A phenylalanine in a loop marks this site on an Asn/Gln amidotransferase domain-containing protein from Bacteria candidate phyla. Beside it lie helices bearing both hydrophobic and charged side chains. The binder is a 63-residue minibinder with two helices. Every structure and binding effect described here is a prediction, and none has been measured.

Target sequence: MYKRQLLKSKDVQGEDFLITPENFAELINLIEQGKISSAAAKEVLREMFSKGADPSHIIEEKGLTQVSNAKDLDKIVEKVISDNKDAVEDIRKGKTTVIKFLVGKVMAESKGQANPQVAEKLLSEKLSN

Starting binder: ESEARRRQRERLRRSLRVAREKLRRSEERLKESEDDDEARKFYKEVIDLIKYGIDMMEEFARQ

The two are predicted to dock like this:
């Protein structure tokens, strides 16, 4: 179980608790906004526990920003559209809930690196013609 | 008892509350992604991270 090994008493036996509620919330919001991957966020969290630095500072210092470049996602989004013609037809008929299915396919094609909100925006733009 | 220790304890309690709220929200999003394997994988990873942070905070709380 990786979590318990990472919580090994050396990391948690620090003399001070250095994380603030604001910094923890910021870290989670950054993940949810797609600015950092979940794997990189574990590293950031460990740094926050040991050093108490802000998540934005750690992310910048270590170059951990997730690439949410819409141009890099365009090719993936186009591939997902091409590979899922039935879902695309359903969306054009007004089944807008199906777009979340395509967002999931974009996440799969991007190996989790895509921002879901950016992917949804790109899908909506491309499917509106 | 120092004011620093009291502030540290307060900060820990507030951080746990925030983490638990984020956990609940992420679990809701996991439920909403029922037919989407990669979104489910993503939210499971987010949930795992939050639980990792909660486990570390709870370790401090036992002191």
């Amino acid at each position: 179980m990786y979590k318990r090994q990472l919580l090994k008493s050396k990391d948690v036996q620090g003399e001070d608790f250095l994380i603030t509620p604001e910094n923890f919330a910021e870290l989670i919001n950054l993940i949810e906004q797609g600015k950092i991957s979940s794997a990189a966020a574990k590293e950031v969290l460990r740094e926050m526990f040991s050093k108490g630095a802000d998540p934005s500072h750690i992310i910048e210092e270590k170059g951990l920003t997730q690439v949410s470049n819409a141009k890099d996602l365009d090719k993936i989004v186009e591939k997902v559209i091409s590979d899922n013609k039935d879902a695309v037809e359903d969306i054009r008929k007004g089944k807008t809930t199906v777009i979340k299915f395509l967002v999931g396919k974009v996440m799969a094609e991007s190996k989790g690196q895509a921002n879901p909100q950016v992917a949804e925006k790109l899908l909506s733009e491309k499917l509106s013609n | 008892e120092s004011e620093a220790r009291r502030r540290q304890r307060e900060r820990l309690r507030r951080s746990l509350r925030v983490a638990r709220e984020k956990l609940r929200r992420s679990e809701e999003r996991l439920k909403e992604s029922e037919d989407d394997d990669e979104a489910r994988k993503f939210y499971k990873e987010v949930i795992d991270l939050i639980k990792y942070g909660i486990d570390m905070m709870e370790e401090f709380a036992r002191q």

Each candidate is made from the current lead, initially the starting binder, and compared with it. Changes always refer to binder residues.

What does F60H do near the end of the binder's second helix? It is predicted to diminish binding. The phenylalanine rests against target V12, D16 and F17, whereas histidine meets target L18 and F49. Binder R11 also loses its hydrogen bond to the target F17 backbone. A smaller, more polar ring probably suits this loop less well.

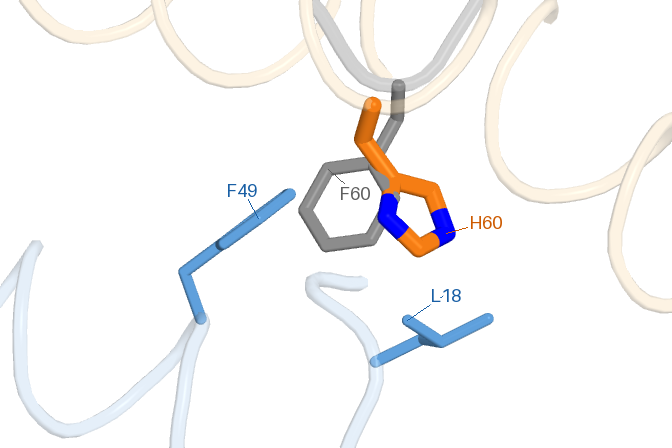
F60H with target L18 and F49 in blue, the old side chain in gray and the new in orange, the old binder overlaid on the new pose. Throughout, dashed lines are the polar contacts of just the one model drawn; a bond that most other predictions lack is treated as absent in the text.

How does D36Y fare in the loop between the binder's helices? The calculation disfavors it. Aspartate has no lasting contact, while tyrosine reaches target K100 and binder F42 gains target P116. These added contacts do not explain the decline.

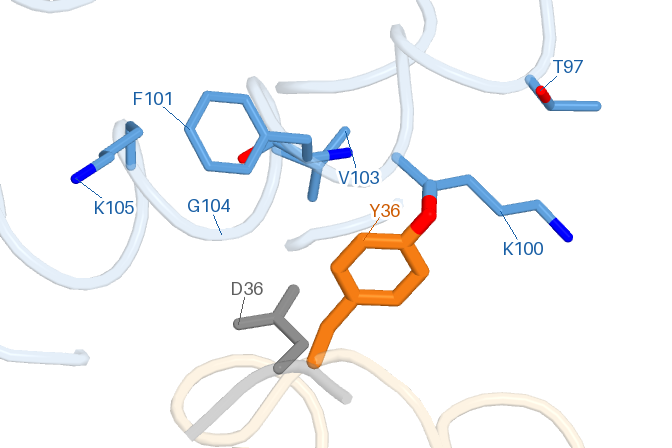
D36Y with target K100, F101 and V103.

What follows from Q8I+R11K+S15P in the first helix? This candidate scores far below the current lead and cannot be placed reliably on the target. The original residues line target loop residues 16–20 and P21, with binder Q8 and R11 hydrogen-bonding to the backbone. Isoleucine cannot form such side-chain bonds and proline tends to disrupt helices, but the individual effects are unresolved.

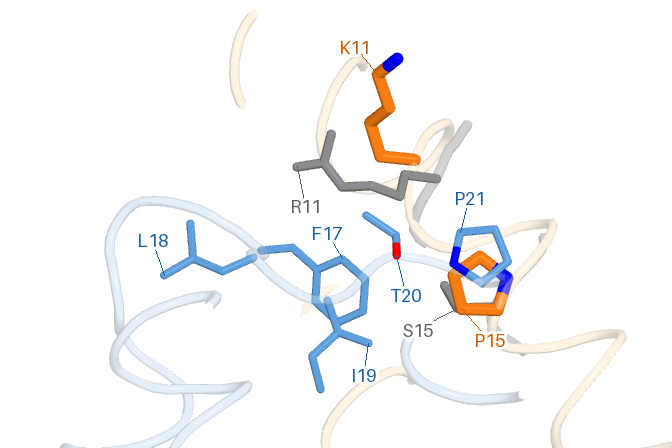
R11K and S15P beside target F17 through P21, with the candidate overlaid on the earlier pose.

What about D36I in the binder's loop? Predicted binding is about unchanged. Unlike aspartate, isoleucine touches target K100 and V103. Together with the tyrosine result, this suggests that reaching these outlying residues offers little.

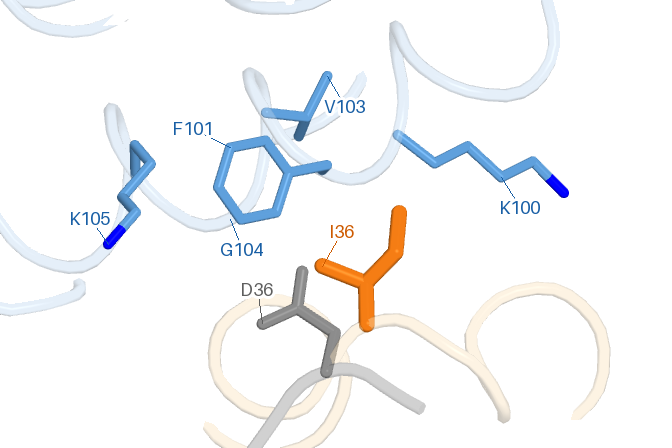
D36I with target K100, V103 and G104.

How does R29A+D48S+D55W, spanning both helices, compare? It is strongly disfavored by the calculation, and its position on the target is uncertain. Binder R29 has no regular partner and D55 only grazes target K3, but D48 forms a salt bridge with target K42. Removing that charge may matter, though the changes are not tested separately.

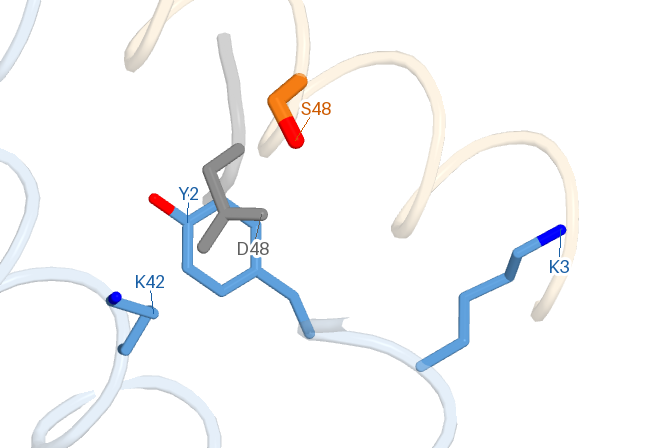
D48S with target Y2, K3 and K42.

What happens with G53F in the second helix? The candidate is predicted to bind worse. Glycine only brushes target F24, L45 and F49, while phenylalanine presses against target F17, I19, F24 and L45. The binder shifts, and its Q8 and R11 lose packing against the target loop. The ring may be too bulky here.

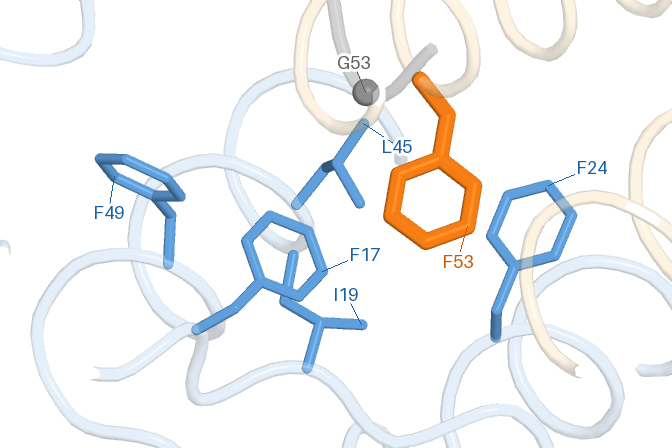
G53F among target F17, I19, F24, L45 and F49.

Where does A19L+Y52R+E59S stand? It scores far below the current lead, with no dependable binding arrangement. Binder A19 originally touches target F24, Y52 lies against target L45, and E59 has no steady partner. Crowding at 19 or a charge beside the target's leucine could be responsible, but neither is isolated.

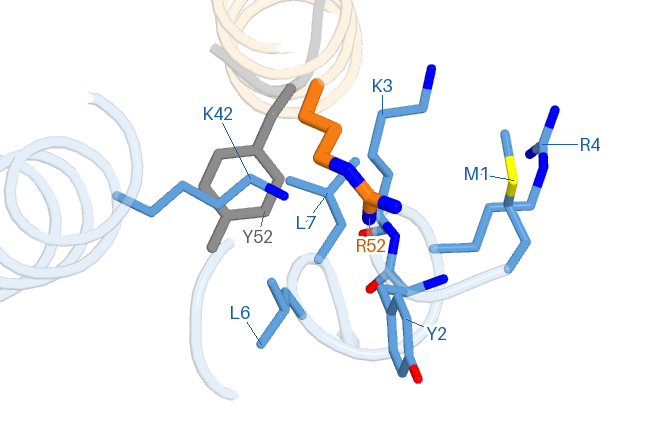
Y52R near target K3, L7 and K42, with the candidate overlaid on the earlier pose.

What does the charge reversal R14E do in the first helix? The calculation shows no real preference. Both arginine and glutamate lean on target P21, so the contact probably relies on the side chain's carbon portion rather than its charge.

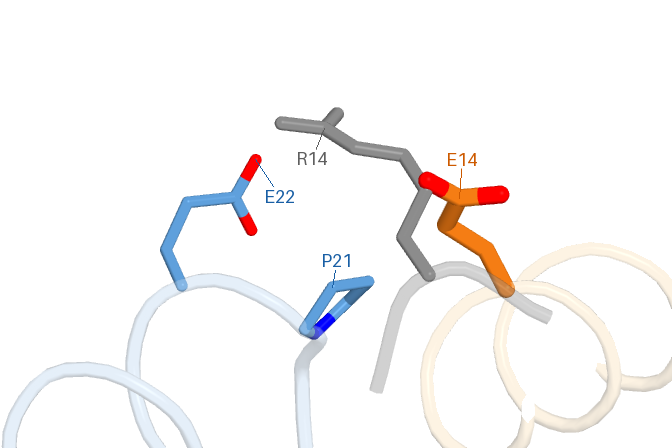
R14E beside target P21 and E22.

How does E38R+E59D+F60L in the second helix perform? It is predicted to diminish binding. Binder position 38 goes from no stable contact to grazing target Q117 and E120, while 59 stays unengaged. Leucine at 60 trades target V12, D16 and F17 for F49. The binder moves, and its R11 and L12 lose contacts with target F17, suggesting a looser hold on the loop.

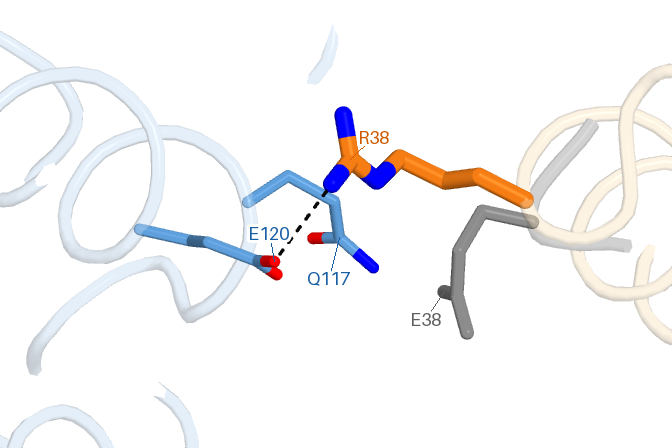
E38R near target Q117 and E120, with the old binder overlaid on the new pose.

And F60L alone? It is predicted to bind far worse than the current lead. Leucine again leaves the target loop for F49, and binder M57 loses target F17. With both histidine and leucine faring worse, phenylalanine's large nonpolar ring seems important. The contacts do not show why the preceding combination suffers less.

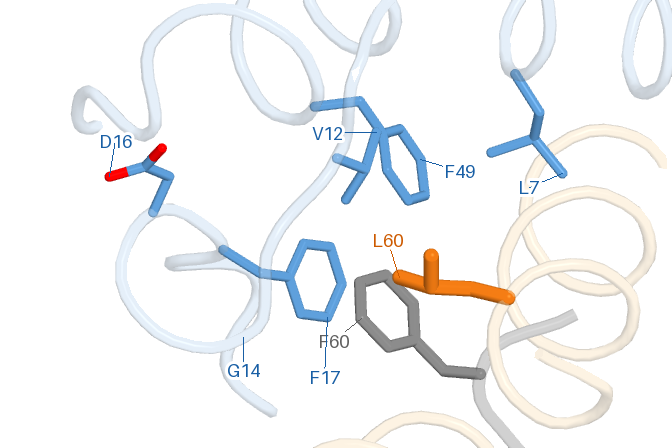
F60L among target V12, D16, F17 and F49.

What is the effect of M57F in the second helix? It is predicted to boost binding and becomes the current lead. Phenylalanine keeps methionine's contacts with target F17 and F24 and adds I19. A rigid ring plausibly fills this hydrophobic patch better, even though binder E45 loses its hydrogen bond to target S38.

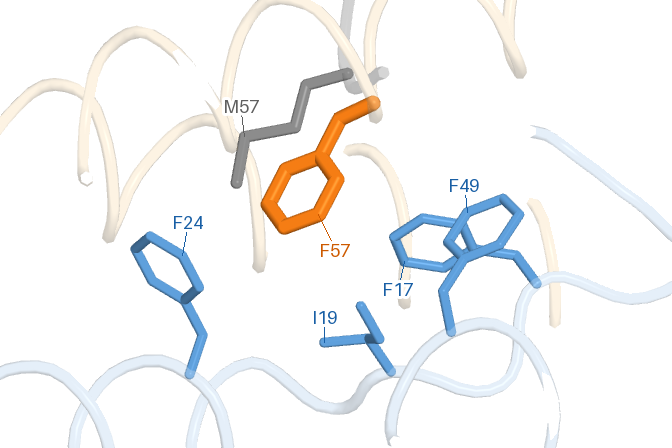
M57F among target F17, I19, F24 and F49.

How does S15T in the first helix compare? The calculation favors it, and it is carried forward alongside M57F. In the current lead, serine touches only target F17. Threonine also reaches target P21 and F24 and hydrogen-bonds to the I19 backbone. Its added methyl group probably improves the fit while positioning the hydroxyl.

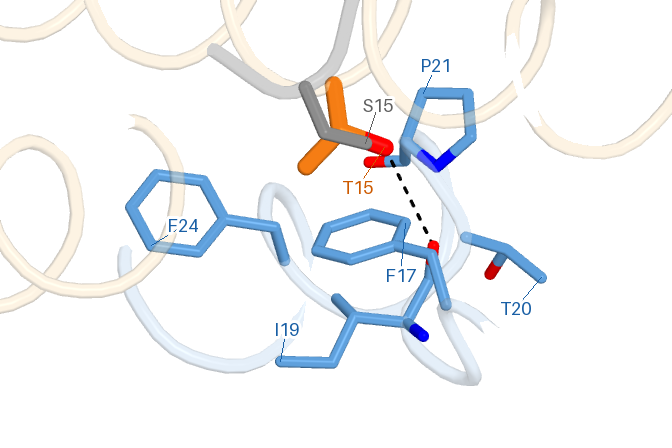
S15T with target F17, I19, P21 and F24.

What comes of L12V in the first helix? It scores about level with the current lead and is not kept. Valine touches target F17 as leucine does, although binder T15 loses its hydrogen bond to target I19. Either aliphatic side chain appears adequate.

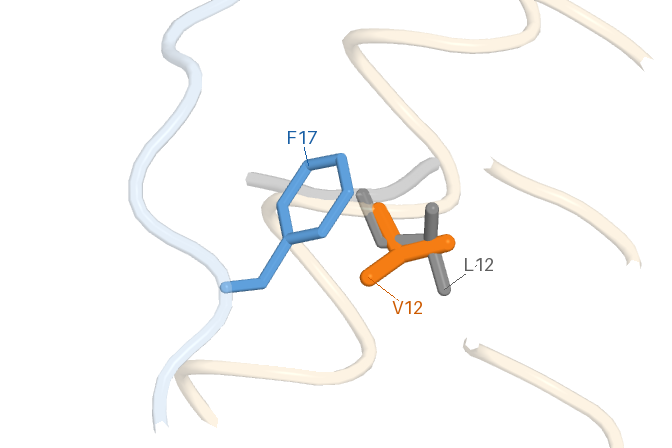
L12V beside target F17.

What does R11L do in the same helix? Predicted binding stays much the same, so the current lead stands. Leucine retains arginine's contacts with target F17 and T20 but gives up I19 and the hydrogen bond to the F17 backbone. Binder T15 gains packing with target I19 and T20, which may compensate.

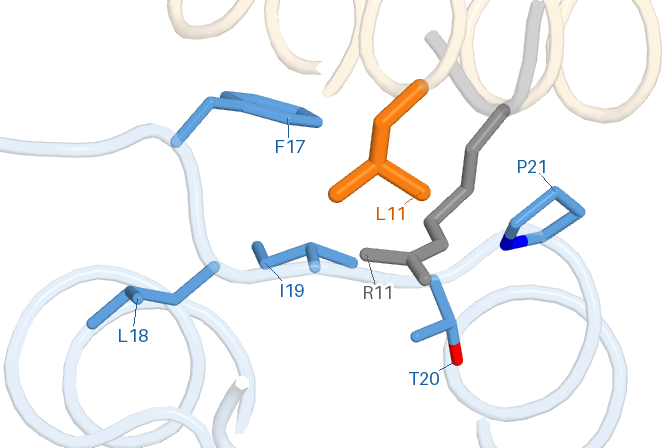
R11L with target F17, I19 and T20.

How does R11L+K22R+F42H, across both helices, fare? It scores above the current lead and replaces it. Binder L11 again touches target F17 and T20. Arginine at 22 keeps lysine's hydrogen bond to target N29, exchanges target A25 for I28, and forms a salt bridge with target E32, a bridge that binder R29 loses. Histidine at 42 gives up phenylalanine's contact with target I31 but hydrogen-bonds to the E32 backbone. Since R11L alone is neutral, the polar contacts around target E32 are a likely source of the gain, though neither change can be credited individually.

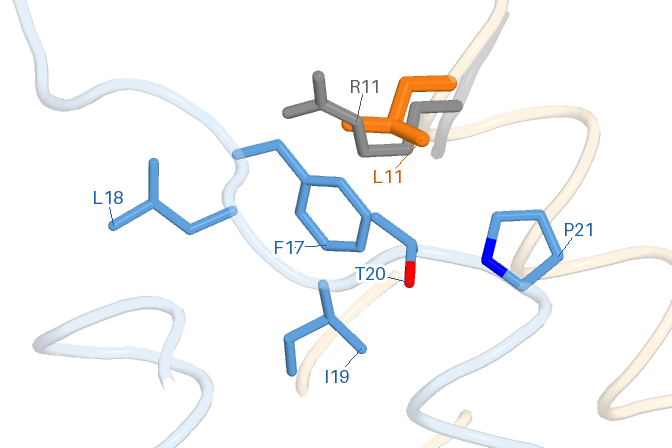
R11L, as part of this combination, with target F17, I19 and T20.

What results from L49E+I50Y+F60R in the second helix? The candidate is predicted to bind far worse. Glutamate at binder position 49 forms a salt bridge with target K42 but loses L27 and sets a charge against target I28, I31 and A41. Tyrosine at 50 adds target F24 to isoleucine's contact with I28. Arginine at 60 hydrogen-bonds to the target E15 backbone but abandons D16 and F17. Charges in hydrophobic surroundings may outweigh the new bonds, although the effects cannot be separated.

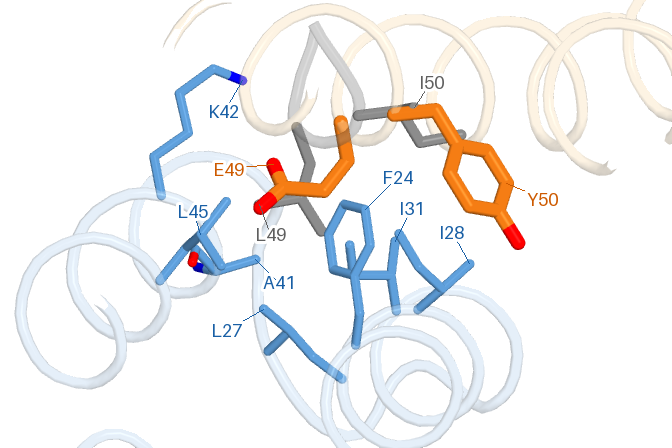
L49E and I50Y with target F24, L27, I28, I31 and K42.

The best design overall carries R11L+S15T+K22R+F42H+M57F. It is predicted to bind far better than the starting binder, and its interface is modelled with confidence.

Final binder: ESEARRRQRELLRRTLRVARERLRRSEERLKESEDDDEARKHYKEVIDLIKYGIDMFEEFARQ

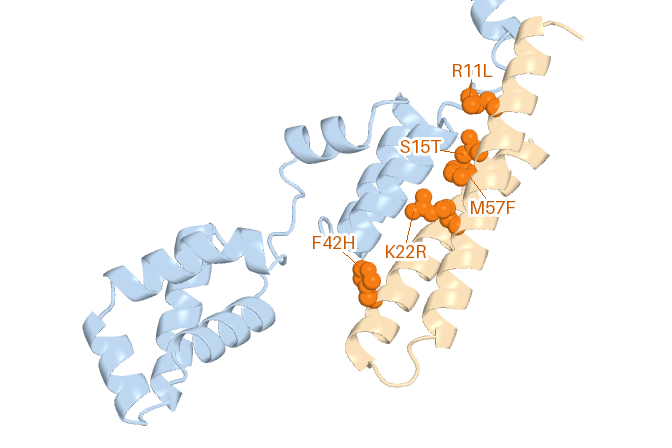
The final complex, with the target pale blue, the binder pale orange and side chains that differ from the start shown as orange spheres.

The predictions favor a binder that surrounds target F17 and covers the neighboring hydrophobic helix surface. Phenylalanines suit binder positions 57 and 60, threonine at 15 combines packing with a backbone hydrogen bond, and leucine or valine serves at 12. Binder L49, I50 and Y52 cover target I28, I31 and L45, although none is changed alone.

Around this core, the favored design has polar partners: binder Q8 for the target F17 backbone, R22 and H42 for target E32, and D48 for target K42. Binder positions 11 and 14 tolerate the alternatives tried. The calculations argue against replacing F60, putting a bulky ring at 53 or seeking extra contacts from 36, and, less certainly, against proline at 15 or charges at 49 and 52.